Mutations in a nanobody modelled against UPF0250 protein HMPREF1052_1112

The starting design was a 120-residue nanobody (VHH), modelled with its CDR loops and part of its framework against UPF0250 protein HMPREF1052_1112 from Pasteurellaceae. All structures and outcomes here reflect computed predictions, not laboratory results.

Target sequence (possibly a single domain): MATEQDFEKLKEVMEFPAKMTFKVAGINREGLAADLVAVVQQYLKGDYTPRETKSSKGTYNSVSIDIVAENFDQVETLYKELAKVDGVKLVI

Starting design: QVQLVETGGGLVQAGGSLRLSCAASGNTLGIYIMGWFRQAPGKQRELVAAIMFGSPPLYADSVKGRFTISRDNTKGSVYLQMNSLKPEDTAVYYCAARSIGGDGDSRLYWGRGTQVTVSS

Here is the predicted structure of the unmutated complex.
């Protein structure tokens, strides 16, 4: 029925380079945004200026990073690797 | 486990409109893309539209300008607005989602589908 083969058709219609924003929610700790940028830089060389927004109680931080992805594998890798950063709760 | 439930299918005359909804529930952490695929009788399943969180939507050439995919972050829902429907759009429409877990394995989820029938 449904297969990975059917889903792979998605990759055929994706157009790259593609502008996108990773929005990462995590605990509000020193160094969170810098650690996230370092992960992005490991896979996509460049300079990044993260945008940060704290929750109303200050317990969490939301960090947005704009990137230009060159292929779908970079996107999947970044979702995986950003989620591993200490203190991260969600990557959107 | 993620469950995907499609609603909004039905019978409509050519030129008409339908709005499909897909609700994701369960352990939705790590879902980064959701989309719609369709399968007509005797045909292979084909991509219709997809939305990757953080980027513009993607569309198959056959539906560009007629269909619009959108999402509601607060409700975990994805929608497909289908305008200017043609008999060729008749198919079962499936919602799909892909997640990547911290273990590196990607997981693919499909809904049961909803029938869309466009009469001439």
């Amino acid at each position: 029925m449904a297969t990975e083969q059917d889903f792979e058709k998605l990759k055929e219609v994706m157009e790259f380079p593609a502008k996108m924003t990773f929005k990462v929610a995590g605990i509000n700790r020193e160094g969170l945004a810098a650690d996230l940028v370092a992960v992005v830089q490991q896979y996509l060389k460049g300079d990044y200026t993260p945008r940060e927004t704290k929750s109303s109680k200050g317990t969490y931080n939301s960090v947005s990073i704009d990137i230009v992805a060159e292929n779908f594998d970079q996107v999947e890798t970044l979702y995986k690797e950003l989620a591993k950063v200490d203190g991260v709760k969600l990557v959107i | 486990q993620v469950q995907l439930v499609e609603t909004g299918g039905g019978l409509v005359q050519a030129g008409g409109s339908l709005r499909l909804s897909c609700a994701a529930s369960g352990n939705t952490l790590g879902i980064y893309i959701m989309g719609w695929f369709r399968q007509a009788p005797g045909k292979q399943r084909e991509l219709v539209a997809a939305i990757m969180f953080g980027s513009p939507p993607l569309y198959a050439d056959s539906v560009k300008g007629r269909f619009t995919i959108s999402r509601d972050n607060t409700k975990g829902s994805v929608y497909l607005q289908m305008n200017s429907l043609k008999p060729e759009d008749t198919a079962v429409y499936y919602c799909a989602a892909r997640s990547i877990g911290g273990d590196g394995d990607s997981r693919l989820y499909w809904g049961r589908g909803t029938q869309v029938t466009v009469s001439s």

Numbering is sequential along each chain, not by an antibody scheme, and mutations always refer to the binder. Binder Phe37, Leu47 and Arg98 met the target helix bearing Phe7 and Leu10, while binder Tyr32 and Ile100 lay against the helix bearing Glu76, Tyr79 and Lys80. In CDR2, Met52 contacted target Met14, Met20, Phe72 and Val75. Each trial modified the best design so far, the incumbent, and was compared with it.

In trial 1, following p.Arg98Asp and p.Gly101Phe in CDR3, predicted affinity decreased. Arg98 had formed a salt bridge with target Glu4 and rested on Phe7, whereas Gly101 had no consistent contact. The variant could not be placed reliably. Charge reversal beside a glutamate was a plausible cause, although the added ring may also have mattered.

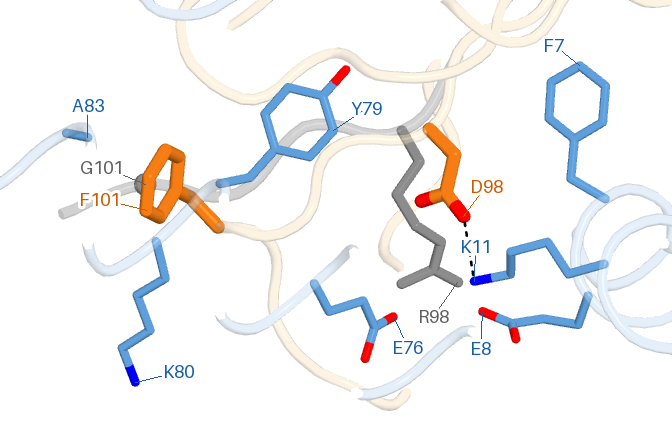
Mutations p.Arg98Asp and p.Gly101Phe (old side chains gray, new orange) with target residues (blue) including Phe7, Glu8 and Glu76. Only one of the repeated predictions is pictured each time, with dashes for its possible hydrogen bonds; the text counts only contacts that most of the models share.

In trial 2, given p.Tyr32Phe in CDR1 and p.Gly54Asn in CDR2, modelled binding dropped. Tyr32 had contacted target Phe72 and Tyr79 and hydrogen-bonded to Glu76, while Gly54 had paired backbone to backbone with target Thr21. Phenylalanine lacks the bonding hydroxyl and asparagine restricts the backbone, but no dependable model emerged to distinguish these effects.

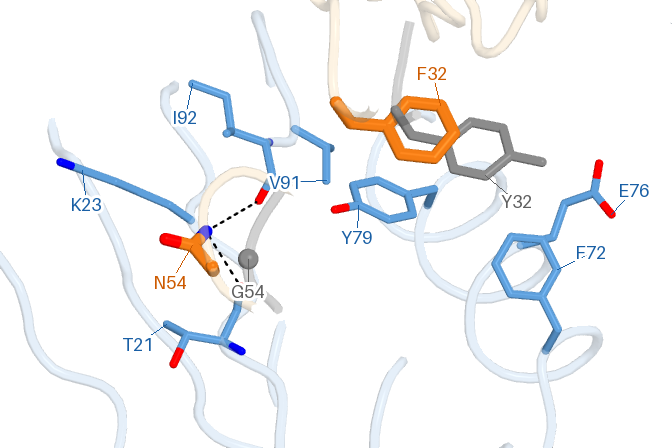
Mutations p.Tyr32Phe and p.Gly54Asn with target Thr21, Phe72, Glu76 and Tyr79.

Trial 3 combined p.Tyr32Phe and p.Gly54Asn with p.Ser55Gly and p.Ile100Val, and predicted affinity was roughly retained. Phe32 kept the tyrosine's packing, and binder Ser106 now hydrogen-bonded to target Glu76. Asn54 and Gly55 only grazed the target, while Val100 traded target Glu76 for Tyr79. One or both added mutations apparently offset the previous pair. The starting design remained the incumbent.

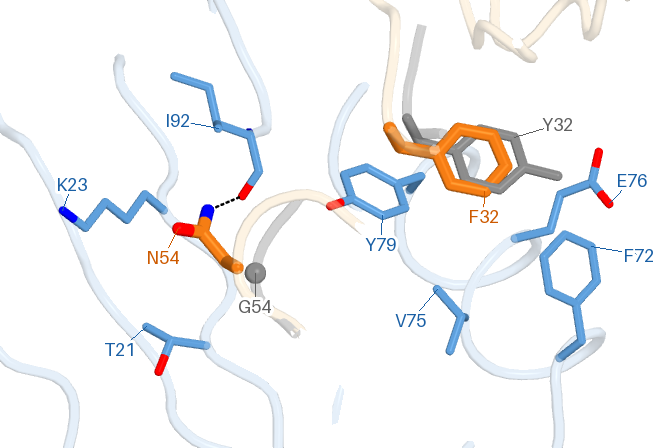
Mutations p.Tyr32Phe and p.Gly54Asn with target Thr21, Val75, Glu76 and Tyr79.

In trial 4, with p.Leu58Glu in CDR2 and p.Gly104Tyr in CDR3 applied, binding was predicted to be reduced. Leu58 had rested on target Met14, and Gly104 had brushed target Lys80. The binding mode became uncertain, perhaps because a charge met a nonpolar patch or the loop lost a flexible glycine.

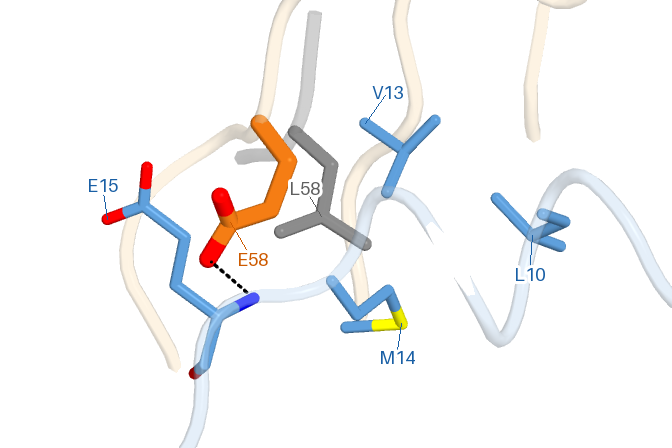
Mutation p.Leu58Glu with target Leu10, Val13, Met14 and Glu15.

In trial 5, computed affinity decreased after p.Tyr32Gly and p.Ser55Lys, and no reliable complex was obtained. Glycine removed the ring that had lain against target Phe72, Glu76 and Tyr79. Lysine introduced a positive charge near target Lys19, which Ser55 had only skimmed. Either could have been costly.

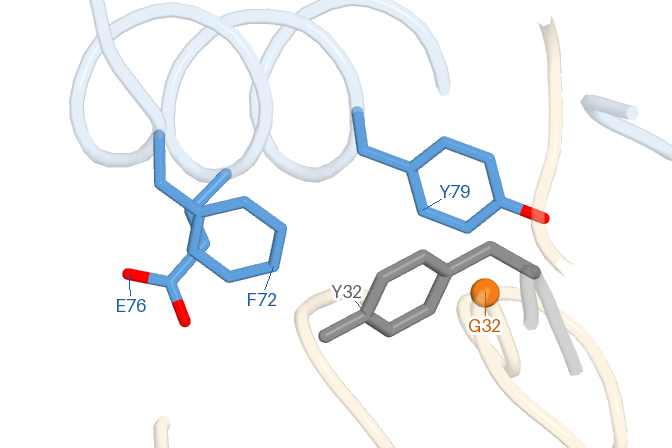
Mutation p.Tyr32Gly with target Phe72, Glu76 and Tyr79.

In trial 6, given p.Phe53Leu and p.Leu58Thr in CDR2, predicted binding stayed about level. Leu53 preserved contact with target Ile92 and replaced a backbone hydrogen bond to Tyr79 with packing. Thr58 met target Leu10 instead of Met14. Neither original side chain seemed essential, but the incumbent was unchanged.

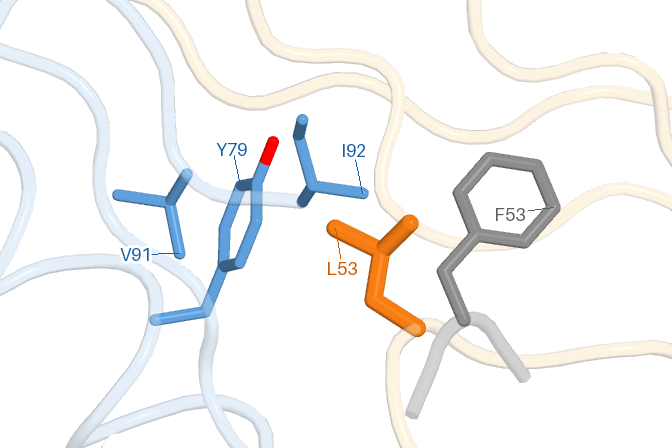
Mutation p.Phe53Leu with target Tyr79, Val91 and Ile92.

Trial 7 introduced p.Tyr32Arg, p.Phe53Ser and p.Leu58Met, and predicted affinity diminished. The ring at position 32, beside target Phe72 and Tyr79, became a charged chain, and the ring against target Ile92 became a small polar group. Position 58 stayed hydrophobic. Without a trustworthy model, the loss could not be assigned.

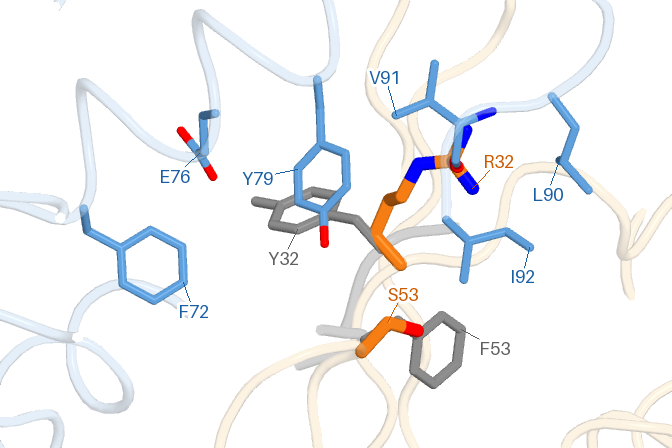
Mutations p.Tyr32Arg and p.Phe53Ser with target Phe72, Glu76, Tyr79 and Ile92.

In trial 8, with p.Tyr32Phe, p.Leu58Ala, p.Ser106Phe and p.Leu108Ser applied, modelled binding was enhanced. Ser106 had made no stable contact, but Phe106 lay against target Glu76, Tyr79 and Lys80. Phe32 lost the hydrogen bond to Glu76 and settled on target Tyr79 and Ile92. Ala58 and Ser108 largely gave up the leucines' contacts with target Met14 and Phe7, respectively. Rings on both sides of the loop interface could have covered Tyr79 better, although no mutation was isolated. This variant became the incumbent.

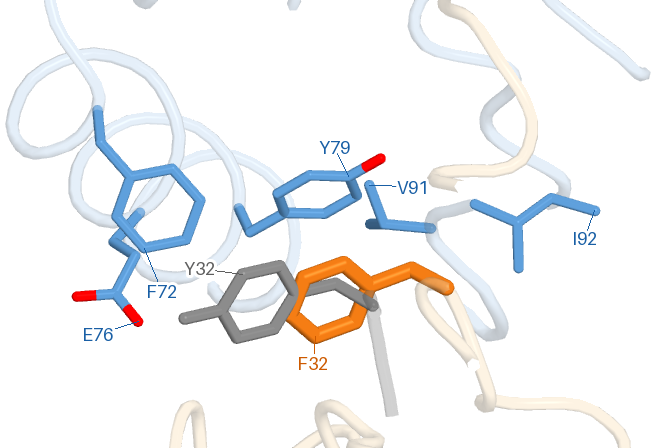
Mutation p.Tyr32Phe with target Phe72, Glu76, Tyr79 and Ile92.

In trial 9, following p.Ile33Val, p.Met52Phe and p.Pro56Asn, predicted affinity increased greatly. In the incumbent, Met52 had packed only against target Met14, whereas Phe52 also reached Leu10, Met20 and Tyr79. Val33 kept target Phe7 but released Leu10. Asn56 made no consistent contact, though neighboring Ser55 gained a hydrogen bond to the target Lys19 backbone. A rigid ring filling this hydrophobic hollow seemed the likeliest explanation. All three mutations were carried forward.

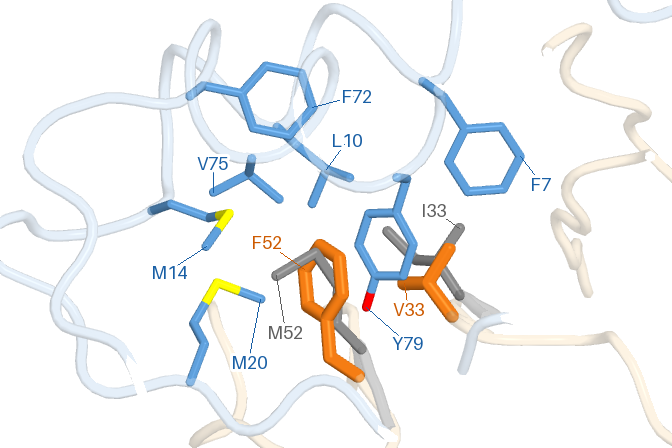
Mutations p.Met52Phe and p.Ile33Val with target Phe7, Leu10, Met14, Met20 and Tyr79.

In trial 10, given p.Phe32Val, p.Ser55Pro and p.Arg98Lys, modelled binding dropped sharply. Arg98 had bridged to both target Glu4 and Glu76, but Lys98 kept only the Glu4 bridge. Pro55, which has no hydrogen-bond donor, lost the bond to target Lys19 and the contact with Met20. Val32 still met target Tyr79 and Ile92. The binder also shifted, so the damage may have extended beyond these sites.

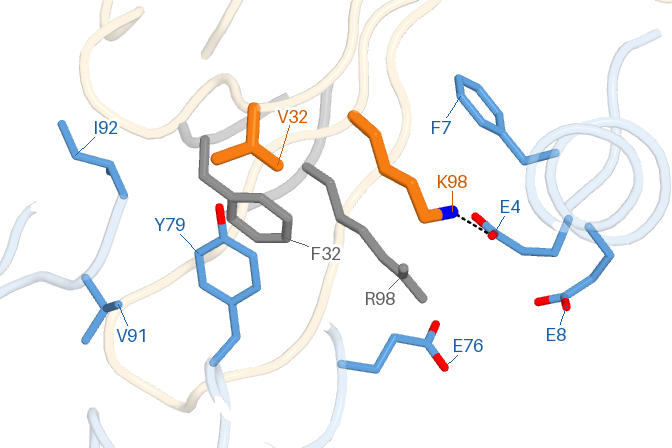
Mutations p.Arg98Lys and p.Phe32Val with target Glu4, Glu76, Tyr79 and Ile92.

Trial 11 paired p.Phe53Ser with p.Ile100Val, and predicted affinity improved. Ser53 kept target Ile92 but left Lys23, while Val100 kept target Ala83 but left Tyr79 and Lys80. Binder Asn56 took over the hydrogen bond to the target Lys19 backbone, and Gly104 gained one to target Lys80, although Gly54 lost its pairing with target Thr21. Smaller side chains may have let the loops reseat. This variant became the incumbent.

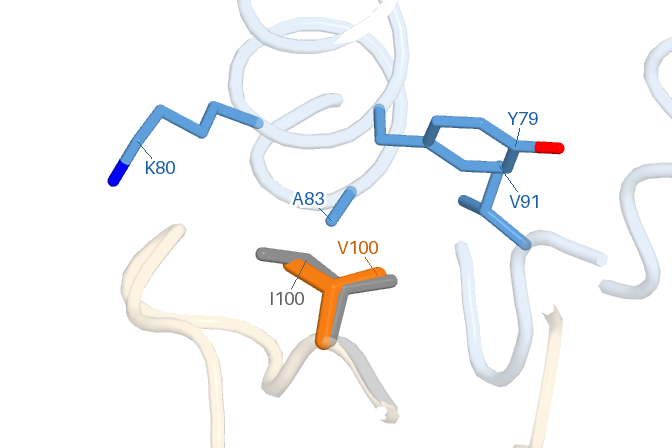
Mutation p.Ile100Val with target Tyr79, Lys80, Ala83 and Val91.

In trial 12, with p.Tyr59Thr in CDR2 and p.Asp103Pro in CDR3 applied, expected binding was reduced. Position 59 remained marginal to target Val13, and Pro103 gained packing against target Lys84. The CDR2 hydrogen bonds reverted to their previous arrangement, while Ser53 and Val100 lost target Ile92 and Ala83. The new contact apparently did not compensate for this rearrangement.

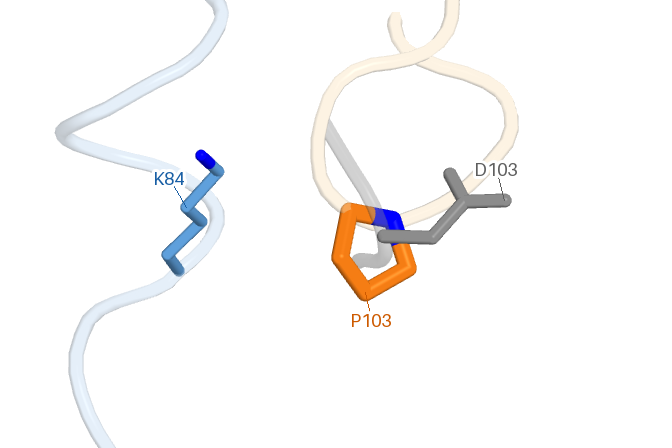
Mutation p.Asp103Pro with target Lys84.

In trial 13, computed affinity decreased after p.Gly101His, p.Phe106Leu and p.Leu108Ser's successor p.Ser108Gly, all in CDR3. Leu106 kept target Glu76 and Lys80 but lost Tyr79, and the Gly104 bond to Lys80 disappeared. Positions 101 and 108 remained peripheral. The pattern suggested that a ring at 106 covered the helix better than a branched chain.

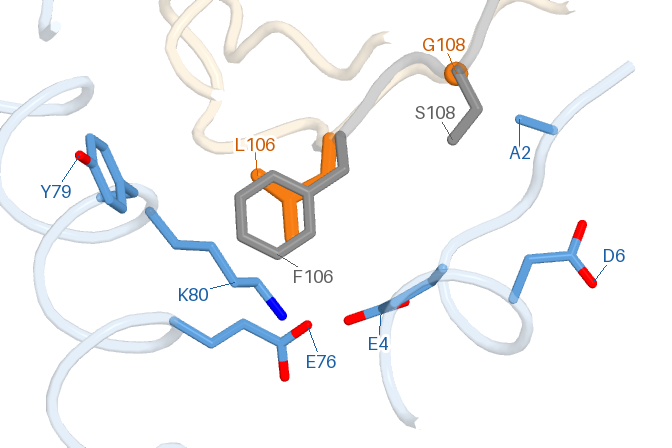
Mutations p.Phe106Leu and p.Ser108Gly with target Asp6, Glu76, Tyr79 and Lys80.

In trial 14, given p.Gly30Pro, p.Phe52Glu, p.Val100Ile and p.Phe106Lys, predicted binding fell steeply, and no credible complex formed in the model. Charges replaced both the ring among target Leu10, Met14, Met20, Val75 and Tyr79 and the ring beside target Lys80. Burying glutamate was probably costly, though stiffening CDR1 or enlarging position 100 could have contributed.

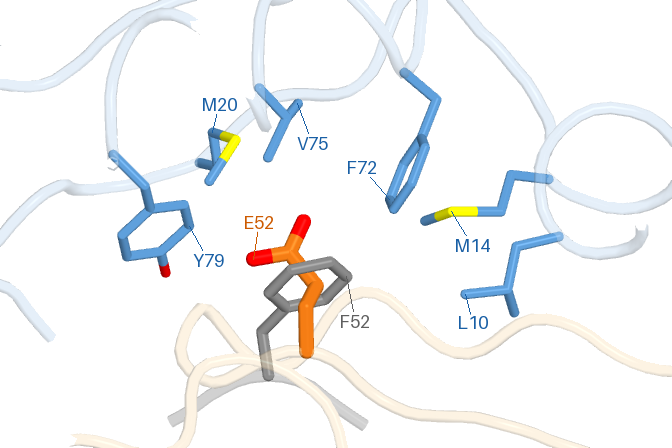
Mutation p.Phe52Glu with target Leu10, Met14, Met20, Val75 and Tyr79.

Trial 15 introduced p.Phe52Asp and p.Gly104Phe, and predicted affinity was greatly diminished. The variant again could not be positioned with confidence. A second acidic replacement at 52 supported the inference that the hollow disfavored charge. However, bulk at 104 might also have disturbed the backbone bond to target Lys80.

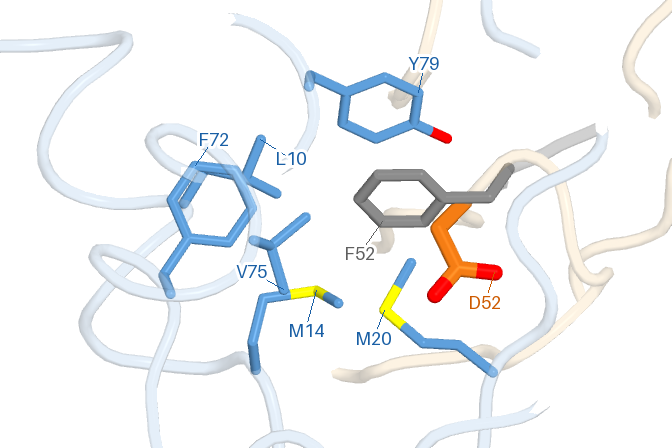
Mutation p.Phe52Asp with target Leu10, Met14, Met20, Val75 and Tyr79.

In trial 16, with p.Phe32Met, p.Val33Thr, p.Gly35Leu and p.Ala50Gly applied, modelled binding was reduced. Met32 held target Tyr79 but lost Ile92. Thr33 and Gly50 gave up packing on target Phe7 and Leu10, respectively. Leu35 contacted both, but binder Phe37 lost Phe7, suggesting that the added bulk displaced existing contacts.

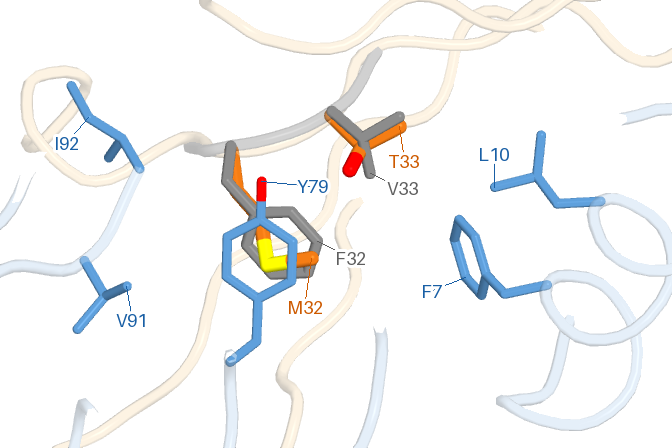
Mutations p.Phe32Met and p.Val33Thr with target Phe7, Leu10, Tyr79 and Ile92.

The best design overall came from trial 11 and carried p.Tyr32Phe, p.Ile33Val, p.Met52Phe, p.Phe53Ser, p.Pro56Asn, p.Leu58Ala, p.Ile100Val, p.Ser106Phe and p.Leu108Ser. Its interface was modelled confidently, and its predicted binding far exceeded that of the starting design.

Final design: QVQLVETGGGLVQAGGSLRLSCAASGNTLGIFVMGWFRQAPGKQRELVAAIFSGSNPAYADSVKGRFTISRDNTKGSVYLQMNSLKPEDTAVYYCAARSVGGDGDFRSYWGRGTQVTVSS

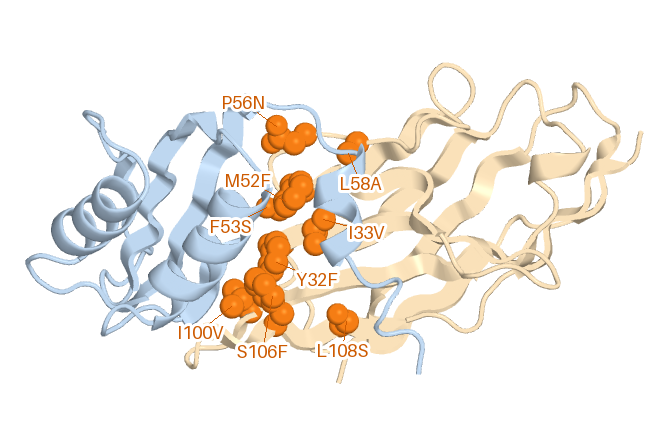
The final complex, with the target pale blue, the binder pale orange and side chains differing from the start as orange spheres.

The predictions favored aromatic coverage of the target's hydrophobic surface, although mutations always came in groups and individual roles remained inferences. Binder Phe52 filled the hollow formed by target Leu10, Met14, Met20, Val75 and Tyr79, while Phe32 and Phe106 also engaged Tyr79. Binder Val33, Phe37, Leu47 and Ala50 supplied nonpolar cover for target Phe7 and Leu10. Positive charge suited the acidic residues nearby: in the final model, binder Arg98 bridged to target Glu8 and Glu76, and binder Lys64 to target Glu15. Small side chains sufficed at binder positions 53, 58, 100 and 108, alongside hydrogen bonds from Asn56 and Gly104 to target Lys19 and Lys80. The predictions argued against variants that put acid at 52, removed the ring at 32 or 106, replaced Arg98, or added bulk at Gly104.